The starting design is a nanobody that sits against a helical face of an archease domain-containing protein from Fervidobacterium thailandense, reaching onto the neighboring strands. The structures here are modeled, and every effect on binding is a prediction rather than a measurement.

The target sequence: MFKDISHTADLAYEVVCRDGEELLKDVIEIVRTHTEFQEEAVRGKNGAKVQKSKRKCYNKLRNLDNVDEDLLFDIVNEIILIIDTGYFPTKVEGTCVYFESRKAVCRLKALTYHMLTIEKEGDNFRIRMVFDV

The starting nanobody: QVQLQESGGGLVQPGGSLTLSCAASGYTFGPLYDGWFRQAPGKENEGVAAILFLNGGETYADSVKGRFTISRDNAKDTVYLRMNSLKPEDTAIYYCASKGYNDISGSYQMYWGQGTQVTVSS

Predicted structure:
């Protein structure tokens, strides 16, 4: 038996950033680019949407010199998990990501280990990420 | 192929407790995460809780935070949802979910159990 492995579904990104805050801002922008939002069914007193929020802080991103591919894999896939459970990332402050309750369908299924790298280049870091879609 | 089987649902009074179990089989590698979703009559599917396989990070819906606890026994490939202080609003079919790697497609997919009914009423 053989398996057809022809795929065009993967998306590759290269991020150039100076620190973990810039990295996280770029990650949530990549996610937003591939996310389709659904209309909320619940409204607050003055027609404002009811908002629930959560925060996840990634203190190990404060020094990208100490960041490896495993940490990137865990952090990015945790963000995707939080989106899958109904919260969308709306703000980055330091190395903390803030999420707000919002129904969305994200095309990015997972960050993979395929070609996942982080490399220092002068004052910058170059990060290569490939996503299953 | 990954297969998921829920158990532990049932009828319980308000304020009571239940623990749901989800036995998984067929992993070549561990999943990215396991989770619990629920669907009440006339409502859309809602994420309840999830746990990352590698680092154990947990997330919860606001409506269950402080009352429900997710955990995983990696040796048994079993995920648990401990539900305390149950309310009538928790009545739903609860589905185990796992985002795992599918060897045939070469990509990650969400796998779903069949569901287990939880009913909270007097």
């Amino acid at each position: 038996m053989f398996k057809d492995i022809s795929h065009t579904a993967d998306l590759a990104y290269e991020v150039v950033c100076r620190d973990g805050e810039e990295l996280l801002k770029d990650v949530i922008e990549i996610v937003r680019t591939h996310t389709e939002f659904q209309e909320e069914a619940v409204r607050g007193k003055n027609g404002a949407k009811v908002q629930k929020s959560k925060r996840k802080c990634y203190n190990k991103l404060r020094n990208l010199d100490n960041v490896d591919e495993d940490l990137l894999f865990d952090i990015v896939n945790e963000i995707i998990l939080i989106i899958d459970t109904g919260y969308f990332p709306t703000k980055v402050e330091g190395t903390c990501v803030y999420f707000e309750s919002r129904k969305a369908v994200c095309r990015l299924k997972a960050l993979t280990y395929h070609m996942l790298t982080i490399e220092k280049e002068g004052d910058n870091f170059r990060i290569r990420m490939v996503f299953d879609v | 192929q990954v297969q998921l089987q829920e158990s532990g649902g049932g009828l319980v009074q308000p304020g009571g407790s239940l623990t749901l179990s989800c036995a998984a089989s067929g992993y070549t590698f561990g999943p990215l995460y396991d989770g619990w979703f629920r669907q009440a009559p006339g409502k859309e599917n809602e994420g309840v809780a999830a746990i990352l396989f590698l680092n154990g990070g947990e997330t919860y819906a606001d409506s269950v935070k402080g009352r429900f606890t997710i955990s995983r026994d990696n040796a048994k490939d079993t995920v648990y949802l401990r539900m305390n202080s149950l309310k009538p609003e928790d009545t739903a079919i609860y589905y185990c979910a796992s985002k795992g790697y599918n060897d045939i497609s070469g990509s990650y997919q969400m796998y779903w159990g069949q569901g287990t009914q939880v009913t909270v009423s007097s």

Numbering runs sequentially along each chain, not by an antibody scheme. In CDR1, Leu32 rests against the target's Phe73, Asn77 and Ala110, while Tyr33 meets its Leu81 and Asp84. CDR2 also gathers around Leu81. In CDR3, Lys99 forms a salt bridge with the target's Asp84, and Tyr108 lies against its Ala110. Framework residues add backbone hydrogen bonds. Each trial is built on, and compared with, the current lead.

## Trial 1: Position 102

What is the expected effect of Asn102Asp on binding? It is expected to enhance it. Neither side chain makes steady contact with the target from this CDR3 position, and the only other change is that the binder's Leu32 loses touch with the target's Ala110. The contacts don't explain the gain. Asn102Asp is carried forward.

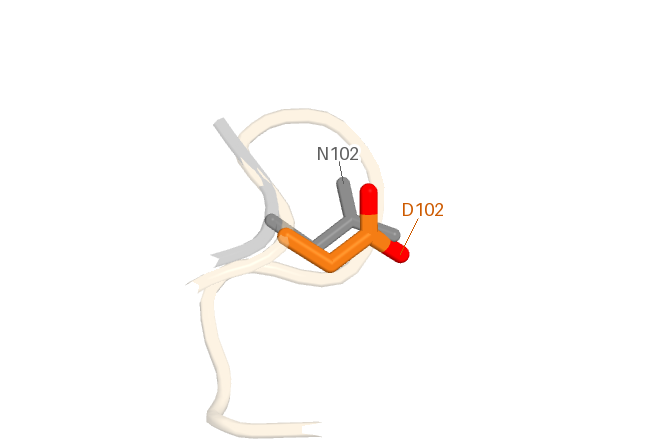
Asn102Asp, with the old side chain in gray and the new in orange; target residues, blue in these close-ups, are too distant to appear. In every panel, a dashed line is a polar contact in that particular model; the discussion ignores those that don't recur across predictions.

## Trial 2: Position 50

Does Ala50Ser cost us anything in binding? Yes, the predicted loss is large. The CDR2 alanine rests against the target's Leu81, whereas the serine variant finds no reliable pose. A hydroxyl is probably unwelcome beside that hydrophobic side chain, where it may give up water without gaining a partner.

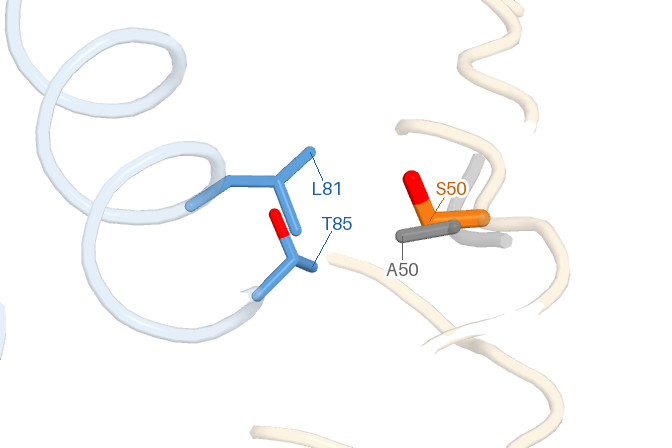
Ala50Ser beside the target's Leu81 and Thr85.

## Trial 3: Position 110

What does Met110Tyr do to the strength of the complex? It weakens it sharply, by prediction. This CDR3 methionine only grazes the target's Asp84, yet with tyrosine the binder cannot be placed confidently. So light a contact explains little, though a rigid ring might disturb the loop.

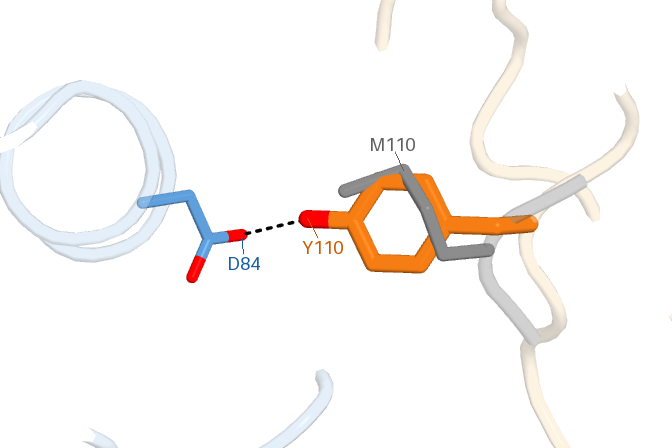
Met110Tyr near the target's Asp84.

## Trial 4: Positions 57 and 108

Would Gly57Val/Tyr108Met help or hurt the interaction? The pair is predicted to hurt badly. In CDR2, valine presses against the target's Glu78, which glycine only brushed. In CDR3, methionine keeps tyrosine's contacts with the target's Ala110 and Asp132 and adds Lys109, which the binder's Lys99 now leans on too.

More contact is not necessarily better contact. A greasy group beside a carboxylate could be costly, as could losing the ring, but this trial cannot separate the two.

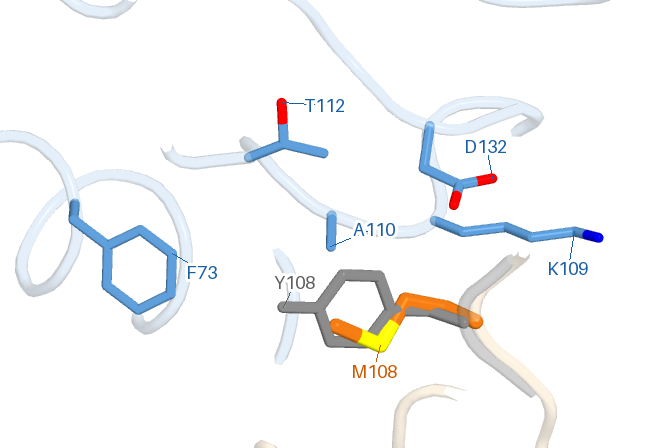
Tyr108Met among the target's Lys109, Ala110 and Asp132.

## Trial 5: Position 33

How is Tyr33Leu expected to affect binding? It should diminish it greatly, according to the model. The CDR1 tyrosine lies against the target's Leu81 and Asp84 and hydrogen bonds to the latter. With leucine, no convincing pose emerges. Leucine offers neither a broad ring nor a hydroxyl, and this partly oily, partly charged spot may want both.

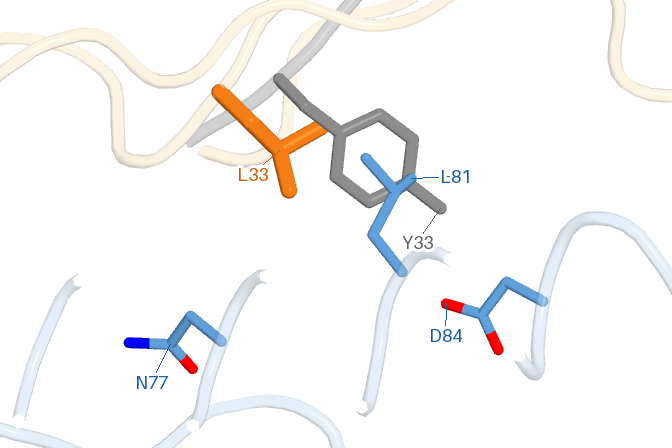
Tyr33Leu with the target's Asn77, Leu81 and Asp84.

## Trial 6: Positions 52 and 107

Is there a binding cost to Leu52Phe/Ser107Asp? Yes, a heavy one is predicted. In the current lead, Leu52 of CDR2 nestles against the target's Glu78 and Leu81, and Ser107 of CDR3 skims its Lys109 and Asp132. The variant has no dependable pose. Phenylalanine may be too bulky, or aspartate may repel the target's Asp132; neither is tested alone.

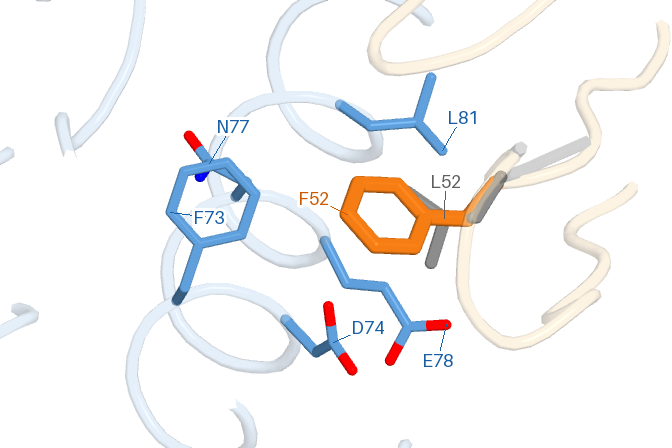
Leu52Phe near the target's Asn77, Glu78 and Leu81.

## Trial 7: Position 105

What does Ser105Gly do to the complex? It is predicted to weaken it. The CDR3 serine has no lasting target contact, and glycine just brushes the target's Thr8. Elsewhere, the binder's Ser107 takes over from Tyr108 in resting against the target's Asp132, and its Leu32 regains the target's Ala110. Glycine's flexibility may let the loop settle less favorably.

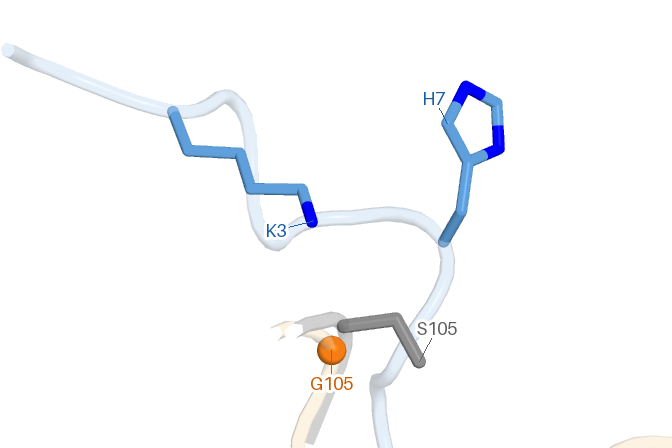
Ser105Gly near the target's Lys3 and His7.

## Trial 8: Position 107

Would Ser107Tyr help or hurt? It would hurt considerably, the model predicts. Where serine made only glancing contacts, tyrosine lies against the target's Thr8 and Asp132. Meanwhile the binder's Tyr108 stops packing against Asp132, so the new ring may be crowding its neighbor.

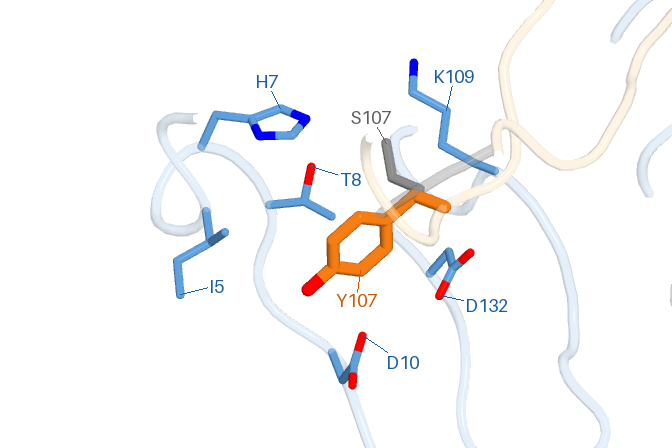
Ser107Tyr with the target's Thr8, Lys109 and Asp132.

## Trial 9: Positions 52 and 57

What effect should we expect from Leu52Met/Gly57Ser? Binding is expected to improve. Methionine keeps leucine's contacts with the target's Glu78 and Leu81 and extends to Asn77. Serine replaces glycine's faint touch with hydrogen bonds to the target's Lys56 and Glu78.

A flexible chain plausibly follows the helix surface, and a small hydroxyl suits charged neighbors, but neither mutation can claim the credit alone. Both join the current lead.

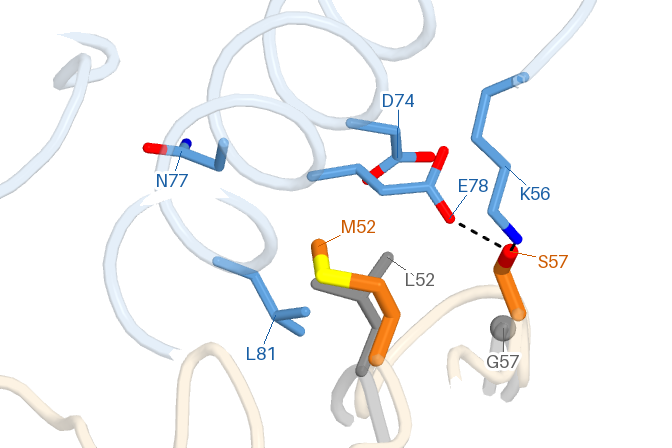
Leu52Met/Gly57Ser with the target's Lys56, Asn77, Glu78 and Leu81.

## Trial 10: Position 55

Does Asn55Lys cost us any binding? Yes, predicted binding drops. The CDR2 asparagine only just reaches the target's Asp74. Lysine rests against that residue without forming a salt bridge and comes close to the target's Lys60, so repulsion is a likely reason. The binder's Phe37 also loses a contact with the target's Asp84.

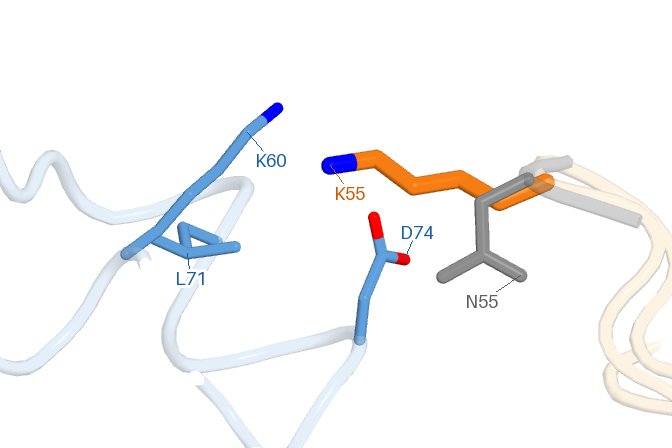
Asn55Lys with the target's Lys60, Leu71 and Asp74.

## Trial 11: Position 108

What does Tyr108Asn do to the strength of the complex? It greatly weakens the modeled complex. Asparagine preserves the contacts with the target's Ala110 and Asp132, including the backbone hydrogen bond, and adds another hydrogen bond to Asp132. At the target's Lys103, a salt bridge from the binder's Glu44 replaces a backbone hydrogen bond from its Asn45. These polar gains apparently cannot make up for the ring's broad surface.

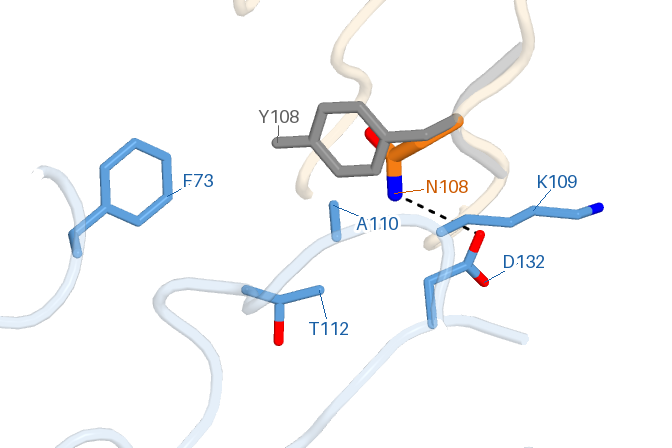
Tyr108Asn with the target's Phe73, Ala110 and Asp132.

## Trial 12: Position 108

Would Tyr108Asp help or hurt the interaction? It is predicted to hurt severely. Tyrosine lies against the target's Ala110 and Asp132, but the aspartate variant yields no trustworthy pose. It removes the ring and would put a negative charge near Asp132, both plausible liabilities.

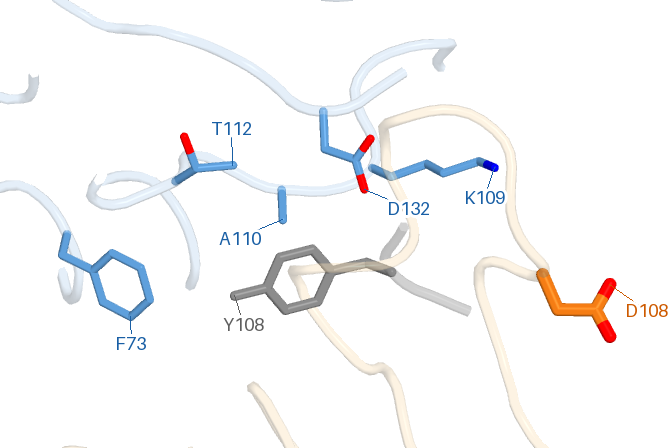
Tyr108Asp, laid onto the earlier design's pose, near the target's Ala110 and Asp132.

## Trial 13: Positions 32 and 33

What is the expected effect of Leu32His/Tyr33Phe? A steep fall in binding is expected. Histidine gives up leucine's contact with the target's Phe73, touches Ile80, and stays against Asn77, now hydrogen bonding to its backbone. Phenylalanine keeps the packing against the target's Leu81 and Asp84 but cannot hydrogen bond to Asp84.

Farther off, the binder's Glu58 and Asp62 lose backbone hydrogen bonds, among other shifts. The whole fit seems disturbed, and either mutation could be responsible.

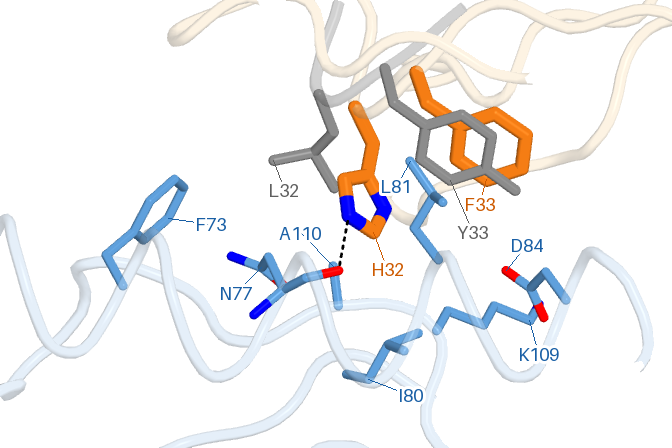
Leu32His/Tyr33Phe with the target's Phe73, Asn77, Ile80, Leu81 and Asp84.

## Trial 14: Position 54

Does Leu54Arg cost us anything in binding? No, it is predicted to gain binding. In the current lead, this CDR2 leucine only skims the target's Phe73 and Asp74. Arginine lies against Phe73 and Asp70 and forms salt bridges with both Asp70 and Asp74. Its long stem and charged tip seem well matched to an aromatic ring flanked by acids. Leu54Arg is carried forward.

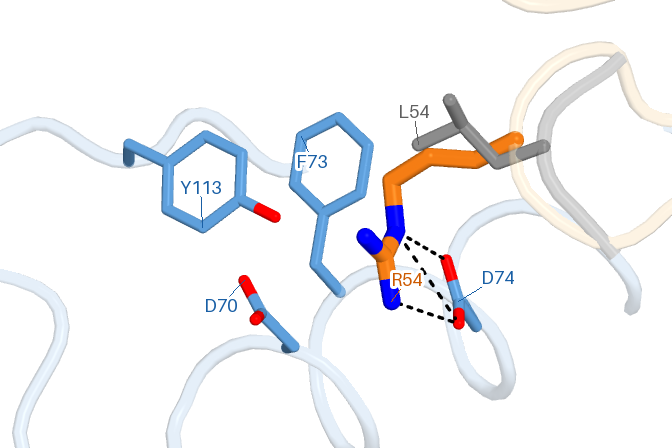
Leu54Arg with the target's Asp70, Phe73 and Asp74.

## Trial 15: Positions 54 and 108

What does Arg54Asp/Tyr108Lys do to the complex? The pair is predicted to weaken it substantially. Aspartate forfeits arginine's packing and salt bridges and sets a like charge beside the target's Asp74. Lysine retains tyrosine's contacts with the target's Ala110 and Asp132 but forms no salt bridge. The binder's Glu58 also loses its backbone hydrogen bond to the target's Lys56. Charge reversal and ring loss could both contribute.

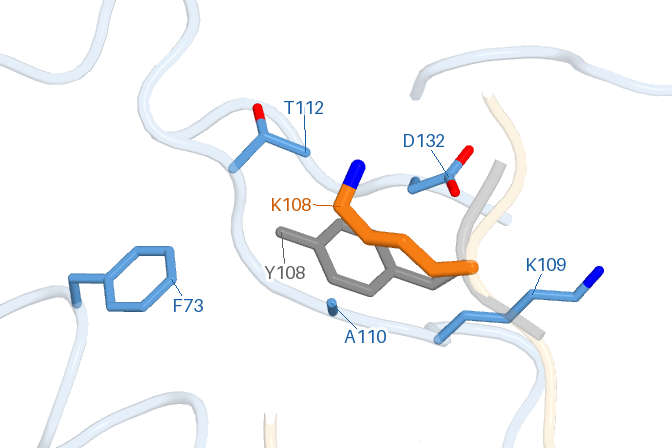
Tyr108Lys with the target's Lys109, Ala110 and Asp132.

## What this target wants

The best design comes from trial 14 and carries Leu52Met/Leu54Arg/Gly57Ser/Asn102Asp. It has a confidently modeled interface and is predicted to bind far better than the start.

Its sequence: QVQLQESGGGLVQPGGSLTLSCAASGYTFGPLYDGWFRQAPGKENEGVAAIMFRNGSETYADSVKGRFTISRDNAKDTVYLRMNSLKPEDTAIYYCASKGYDDISGSYQMYWGQGTQVTVSS

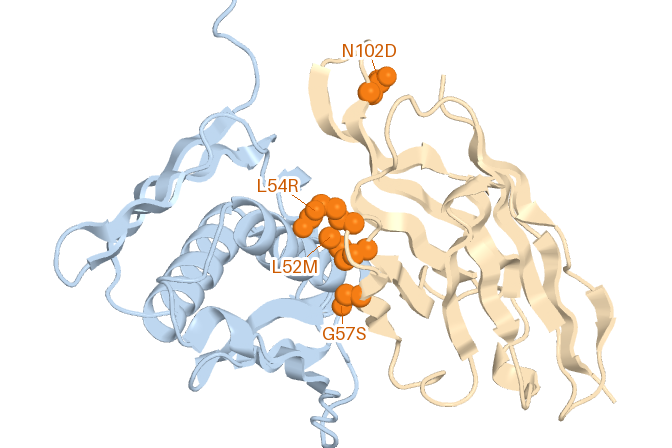
The final complex, with the target in pale blue, the binder in pale orange and the mutated side chains as orange spheres.

The predictions favor close, largely nonpolar packing around the target's Leu81, supplied by the binder's Tyr33, Ala50 and Met52, with Leu32 against the target's Phe73. The surrounding acids are met by polar partners: the binder's Arg54 for Asp70 and Asp74, its Ser57 for Glu78, and its Tyr33 and Lys99 for Asp84. Met52 and Ser57 are supported only as a pair.

In CDR3, the predictions favor tyrosine at 108, against the target's Ala110 and Asp132, since every variant replacing it fares much worse. They also favor serine at 105 and 107, methionine at 110 and, for unclear reasons, aspartate at 102.

They argue against a hydroxyl at binder position 50, extra bulk at 107 or 110, and trading either Tyr33 or Tyr108 for a side chain without a ring. Charge needs careful placement too: a positive side chain is favored at 54, but one step along at 55, near the target's Lys60, it is best avoided.